# Design review: a minibinder against a DUF7282 domain-containing protein

A histidine on a strand marks this site on the DUF7282 domain-containing protein, offering a ring that can both pack and hydrogen-bond among largely nonpolar neighbours.

Target sequence: MKKHLMTSAFLAATLASGSALAMDNMKVGVWGDNQSVADGTVTAKKVVAEENGWLVVHRTDESGKPGPVVAHAPLRKGKNSDVAAILTEDVKSGDMLMLMLHSEDGGMKTGIFEYTLGAKEDGPIKKDGKLVMKTITAK

Starting minibinder, 79 residues: VAARYPVSLEEFLAIVREELEAALASGEPGALHQAYSILQEGWNDQSDDVRRETRDPLRRLQSGDPAVAREVLAELRAR

Folding the sequences together gives this model.
């Protein structure tokens, strides 16, 4: 199905100015709790994104630096609840993970994840110079 | 085609097969990563039981590797 569309939104754009003000109260962010990952998934309780994008899960440690990507899941613009990402490797109790908001911007079309550590395509989102993310510990 | 509602295991597996068949047939670069994105989005809306049963096929598809996708498709067809 294509309907895309669209685009009927052209007239609504002028009328939607007031609606845009109502959306200003949504805070971009990632929320998640320490959790068991024995079932091979890790879940962000909530993700608020300004555009379509990705929840990307990195390994990390007490240094707070993002390590390798171990899961990703698509996000829609707006509020996303209970976003489960499938782990590509075993994660043990005590391992630390970053649940991080990444963009869909960059080279390829919507829905194609191309992030590698350090690449710009589908890269991490920053607000005020800070990564939008939540660090958790696997139980 | 994302399944935006919980569906049965059989229905979700059929969706996975259809998306893989279409992506493999297209031959376009990135088609399998796009299929994964569509499937993973629908997977998030499924019941715990359906997610548990289908997690491993989806996990393997994350790579976007056509050889892996063909293996997964063959396994799903043999079920």
């Amino acid at each position: 199905m294509k309907k895309h569309l669209m685009t009927s939104a052209f007239l609504a754009a002028t009328l939607a100015s007031g609606s845009a003000l109502a959306m200003d109260n949504m805070k971009v962010g990632v929320w998640g709790d320490n959790q068991s990952v024995a079932d091979g998934t890790v879940t962000a309780k909530k993700v608020v994104a300004e555009e379509n994008g990705w929840l990307v899960v990195h390994r990390t440690d007490e240094s707070g630096k993002p390590g390798p990507v171990v899961a990703h899941a698509p996000l829609r613009k707006g509020k996303n609840s209970d976003v489960a990402a499938i782990l590509t490797e075993d994660v043990k109790s005590g391992d630390m993970l970053m649940l991080m908001l990444h963009s869909e911007d960059g080279g390829m079309k919507t829905g194609i994840f191309e992030y590698t550590l350090g690449a710009k395509e589908d890269g991490p989102i920053k607000k005020d110079g800070k990564l939008v993310m939540k660090t958790i510990t696997a139980k | 085609v994302a399944a935006r509602y919980p569906v049965s295991l059989e229905e979700f597996l059929a969706i996975v097969r259809e998306e893989l068949e279409a992506a493999l047939a297209s031959g376009e670069p990135g088609a399998l990563h796009q299929a994964y994105s569509i499937l993973q989005e629908g997977w998030n809306d499924q019941s715990d039981d359906v997610r548990r049963e289908t997690r491993d096929p989806l996990r393997r598809l994350q790579s976007g590797d056509p050889a892996v996708a063909r293996e997964v498709l063959a396994e799903l067809r043999a079920r």

All structures and outcomes here are computed, and none has been checked by experiment.

That histidine, target H72, meets Y36 from the binder's second helix and Q62 from its third. Binder W43, R55, L58 and R59 gather around target I86, while binder Q40 and N44 hydrogen-bond to the backbone of target A84. Binder E41 forms a salt bridge with target R76. Each design below makes substitutions in the incumbent, the best binder so far, and is compared with it.

## 1. R4->E, N44->W and R55->N

Predicted affinity falls sharply with R4->E, N44->W and R55->N, and the binder cannot be placed reliably. Losing R4 should relieve repulsion from target R76, but binder N44 and R55 supply hydrogen bonds to the backbone of target A84 and D39. Disturbing these is a plausible cause, though the effects cannot be separated.

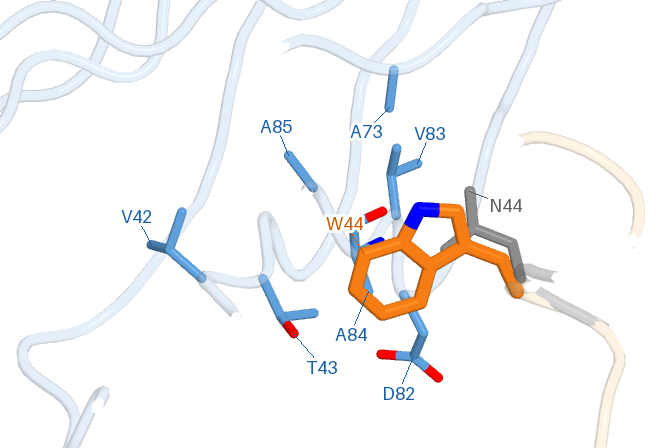
N44->W overlaid on the earlier pose near target D82, V83 and A84, with the old side chain gray, the new one orange and target residues blue. Dashes in these pictures mark polar contacts in a single prediction; a bond that most other predictions lack is treated as absent in the text.

## 2. P29->W and Q34->W

P29->W and Q34->W leave computed binding about level, so neither is kept. In a binder loop, W29 gains contact with target M108, E114 and L117. On helix 2, W34 rests against target G111, which the glutamine only grazes. Extra contact in this region evidently need not bring a gain.

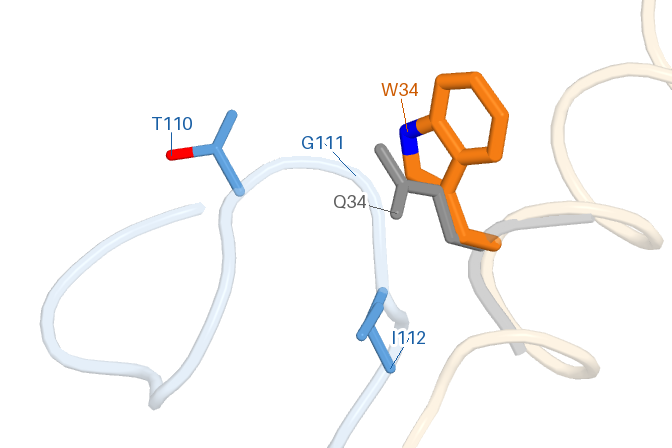
Q34->W beside target T110, G111 and I112.

## 3. A14->R

With A14->R, predicted affinity is essentially unchanged, and the incumbent stays. Neither side chain at this helix 1 position makes lasting contact with the target, which probably explains the indifference.

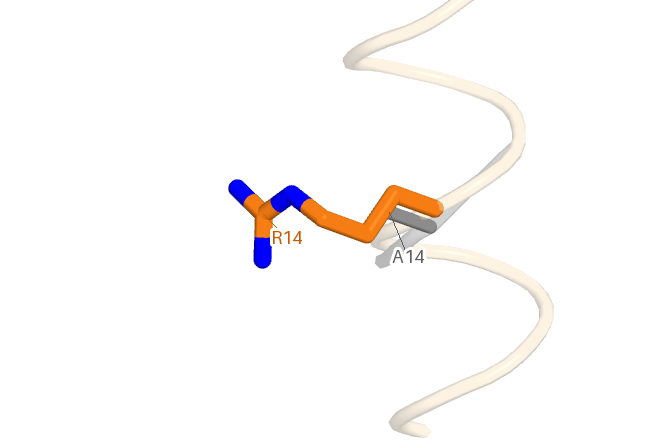
A14->R, with no target residue near enough to draw.

## 4. S37->A and R59->Q

The design with S37->A and R59->Q underperforms badly in silico and has no dependable pose. In the incumbent, S37 touches target W54 and G111, while R59 lies along target I86, L87 and T88. Glutamine may be too short to cover that stretch, but this pair alone cannot assign the blame.

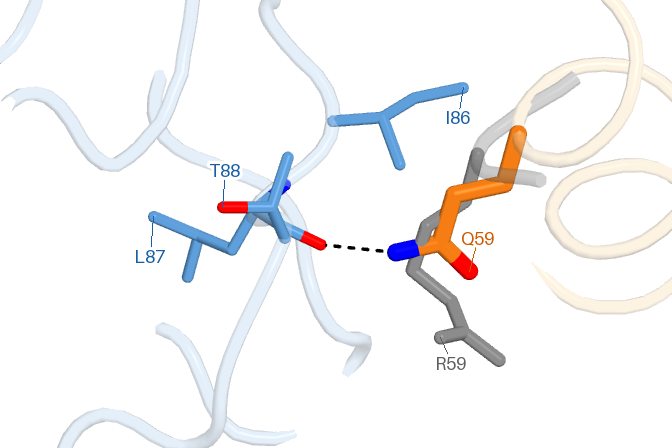
R59->Q beside target I86, L87 and T88.

## 5. Q40->L, W43->S and Q62->M

Computed binding goes far down with Q40->L, W43->S and Q62->M, leaving the binder's placement uncertain. The nonpolar replacements cannot reproduce the glutamines' hydrogen bonds to target H72 and the backbone of A84 and I86. Serine also lacks the broad ring that binder W43 lays against target T41 and I86. Any of these losses could matter.

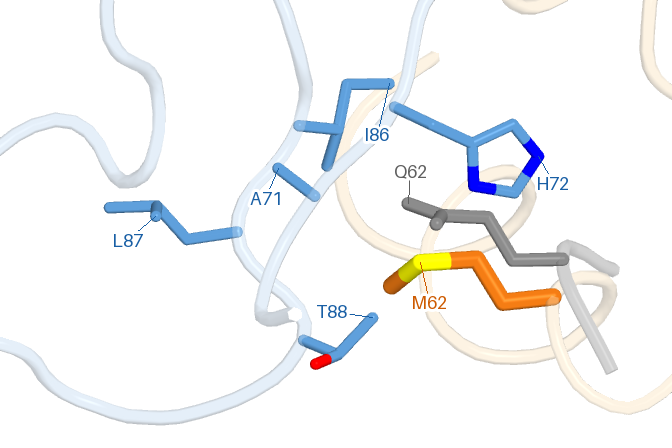
Q62->M overlaid on the earlier pose near target H72, I86 and T88.

## 6. R4->A, S37->H and D45->H

R4->A, S37->H and D45->H bring a large fall in predicted affinity. Binder A4 and H45 make no stable contact, while H37 meets target P74 in place of W54 and G111. The binder shifts, parting its Y36 from target H72 and breaking the bond from its N44 to target A84. Histidine may be too bulky at position 37.

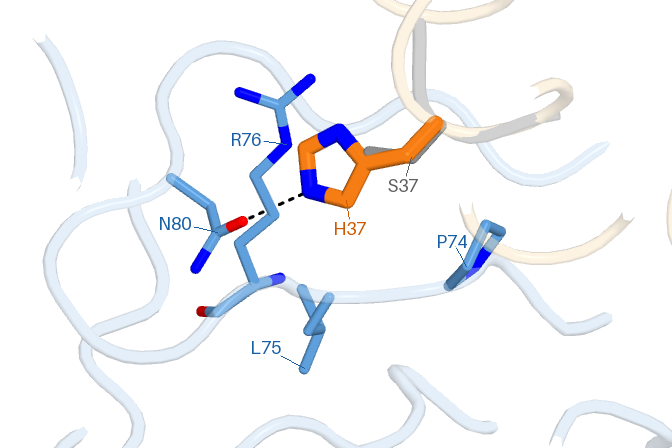
S37->H near target P74, L75 and R76, with the old binder overlaid on the new pose.

## 7. G30->A, Q40->N and D45->V

Predicted affinity rises with G30->A, Q40->N and D45->V, and all three helix 2 substitutions enter the incumbent. The added methyl of A30 firms up a marginal contact with target I112. Binder N40 stays against target A73 and P74 but gives up the backbone bond to A84, and binder V45 remains unengaged. Binder Y36 gains a hydrogen bond to the backbone of target H72. That bond may contribute, but no single substitution can be credited.

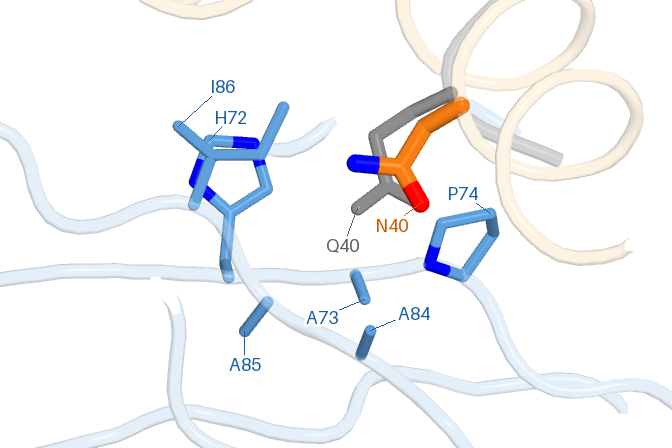
Q40->N among target H72, A73, P74 and A84.

## 8. S37->G and Q62->F

Combining S37->G with Q62->F sends computed binding steeply down. Glycine loses target W54 and only brushes P74. Binder F62 reaches target P74 and has a backbone-mediated bond with H72, but the glutamine's side-chain bonds to target H72 and I86 are gone. The pose moves, and binder N44 releases target A84. Both the lost polar contacts and glycine's tendency to loosen helices are possible causes.

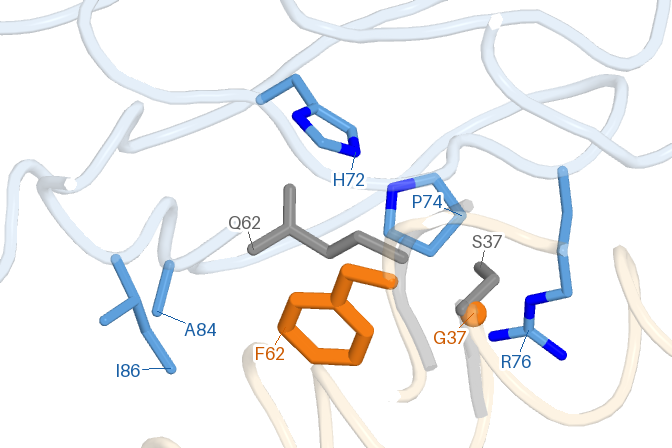
Q62->F and S37->G near target H72, P74 and I86, with the old binder overlaid on the new pose.

## 9. R59->K and Q62->H

The variant carrying R59->K and Q62->H underperforms by a wide margin in silico. Lysine retains target I86 and T88 but misses L87. Histidine touches only target T88, without the glutamine's hydrogen bonds, and binder Y36 loses its bond to target H72 as the pose changes. Similar charge or polarity seems insufficient on this part of helix 3.

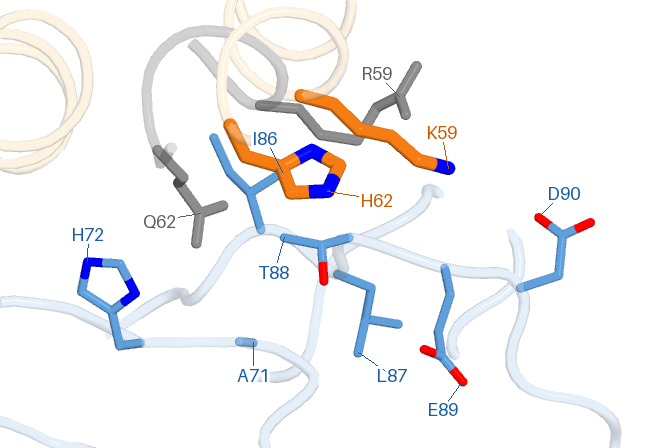
R59->K and Q62->H beside target H72, I86, L87 and T88.

## 10. S37->A

Computed binding goes up with S37->A, which is carried forward. Alanine keeps target W54 and P74 and adds F113. In the adjusted pose, binder Q62 gains a bond to the backbone of target H72, although binder A30 leaves target I112. A small, helix-favoring methyl probably suits these nonpolar rings better than a hydroxyl. This also casts suspicion on R59->Q in design 4, though the background differs.

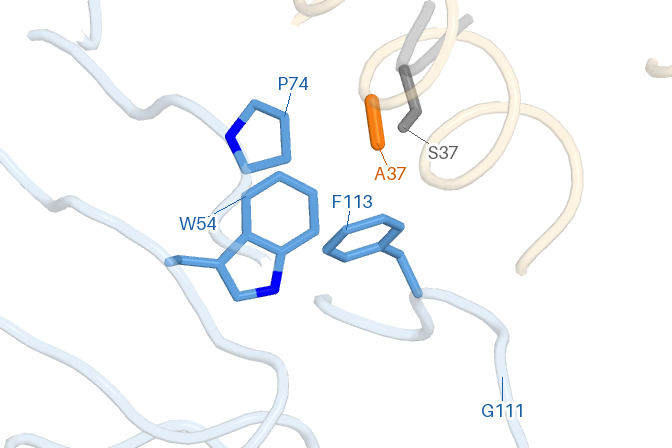
S37->A among target W54, P74, G111 and F113.

## 11. A37->E and E41->I

Predicted affinity falls with A37->E and E41->I. Binder E37 hydrogen-bonds to target H72 but abandons the alanine's nonpolar partners. Binder I41 touches target P74 and F113 and forfeits the salt bridge to R76. The binder also moves, and its Y36 disengages from target H72. The new contacts apparently do not repay these losses.

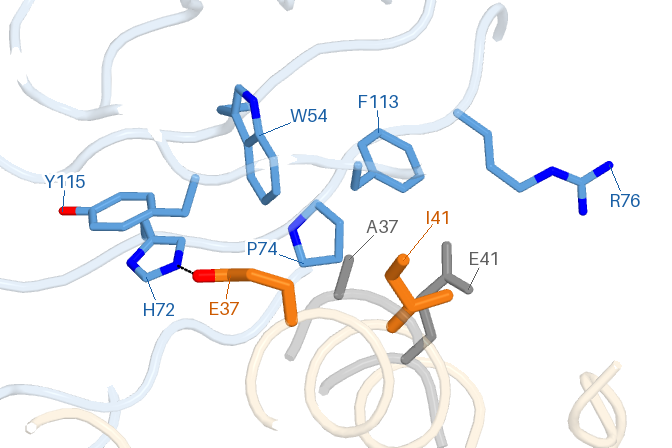
A37->E and E41->I near target W54, H72, P74 and R76.

## 12. Y5->R and H33->L

Y5->R with H33->L roughly matches the incumbent in silico and is not adopted. Binder position 5, in a loop, has no persistent partner before or after. On helix 2, position 33 trades target Y115 for F113 as the pose shifts, perhaps an even exchange of aromatic neighbours.

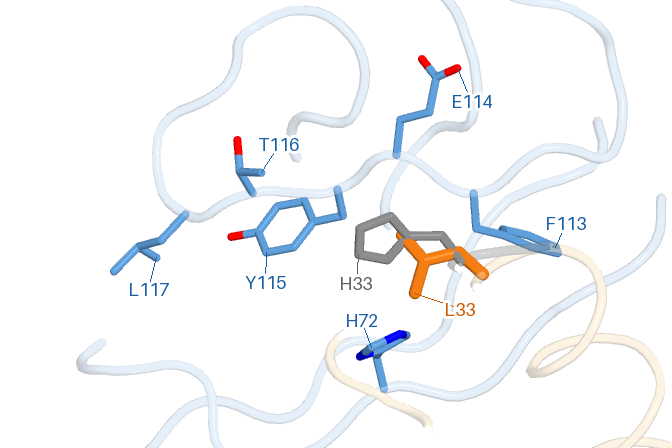
H33->L near target F113, E114 and Y115.

## 13. E41->N and R59->K

With E41->N and R59->K, computed binding drops heavily. Asparagine loses the salt bridge to target R76 and scarcely reaches P74, while lysine again misses target L87 in a displaced pose. Both losses echo earlier setbacks, suggesting that the binder's acid and arginine each matter, although neither is tested alone.

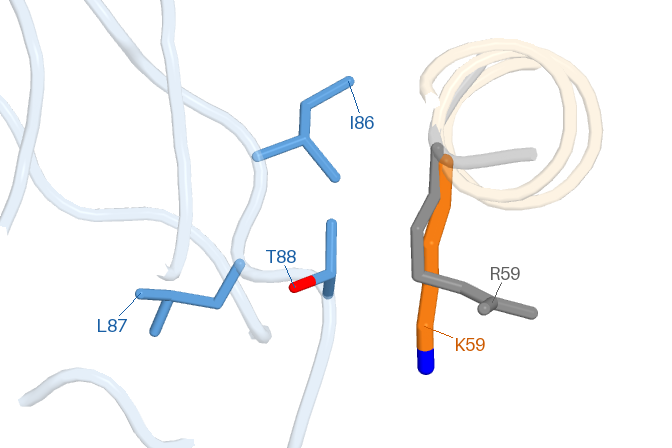
R59->K beside target I86, L87 and T88.

## 14. N40->F and R55->K

N40->F and R55->K lower predicted affinity greatly, and no trustworthy arrangement emerges. A rigid phenyl ring may crowd target A73 and P74, where the asparagine sits. Alternatively, lysine may fail to reproduce the arginine's bond to the backbone of target D39.

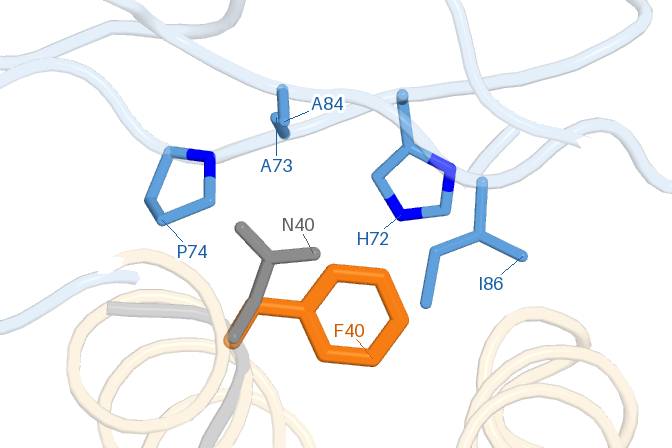
N40->F overlaid on the earlier pose near target A73, P74 and I86.

## 15. Y5->R

On its own, Y5->R makes no appreciable difference to computed binding and is set aside. The position again lacks a regular target partner, which fits the outcome. A new contact between binder A30 and target E114 brings no evident benefit.

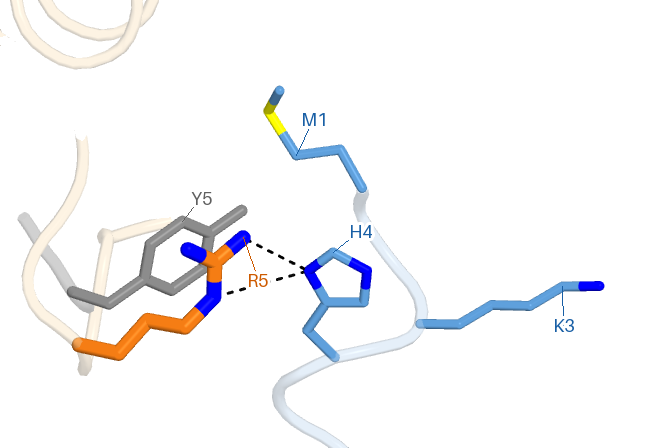
Y5->R near target M1, K3 and H4.

## 16. H33->E and N40->M

The design with H33->E and N40->M outperforms the incumbent in silico and replaces it. Binder position 33 moves from target Y115 to W54 and G111, with no salt bridge to suggest a role for its charge. Binder M40 spans target P74 and I86, while binder L58 leaves I86 as the pose adjusts. A flexible nonpolar chain plausibly fits that gap, but either substitution could account for the gain.

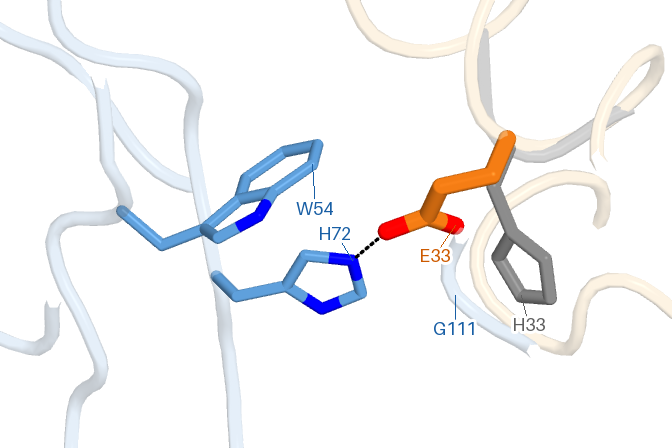
H33->E near target W54, H72 and G111, with the old binder overlaid on the new pose.

## The resulting binder and the site's preferences

Design 16 is the overall best, with predicted affinity far above the start and a confidently modelled interface. It carries G30->A, H33->E, S37->A, Q40->M (by way of asparagine) and D45->V.

Final sequence: VAARYPVSLEEFLAIVREELEAALASGEPAALEQAYAILMEGWNVQSDDVRRETRDPLRRLQSGDPAVAREVLAELRAR

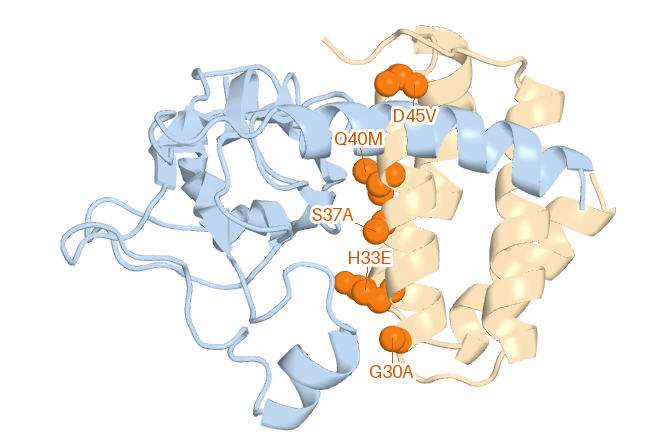
The whole final complex, with the target pale blue, the binder pale orange and side chains that differ from the start as orange spheres.

The predictions favor an interface carried by helices 2 and 3. Around target H72, they favor binder Y36 and Q62, which combine packing with hydrogen bonds. Around target I86, they favor the broad ring of binder W43 and arginines at 55 and 59, reaching target D39 and L87 respectively. Binder N44 bonds to the backbone of target D82 and A84, and an acid at binder position 41 pairs with target R76. Support for retaining these residues comes from contacts and combined substitutions, so their individual worth is uncertain.

The clearest single preference is alanine at binder position 37, against target W54 and P74. Designs containing glycine, histidine or glutamate there all underperform in silico. Methionine at binder position 40 is favored in company with glutamate at 33, whereas the changes tried at binder positions 5, 14, 29 and 34 offer no computed gain.

On this evidence, the predictions favor keeping binder position 37 small and nonpolar, and avoiding a rigid ring at 40, loss of the acid at 41, lysine or shorter residues at 55 and 59, and replacement of the glutamine at 62.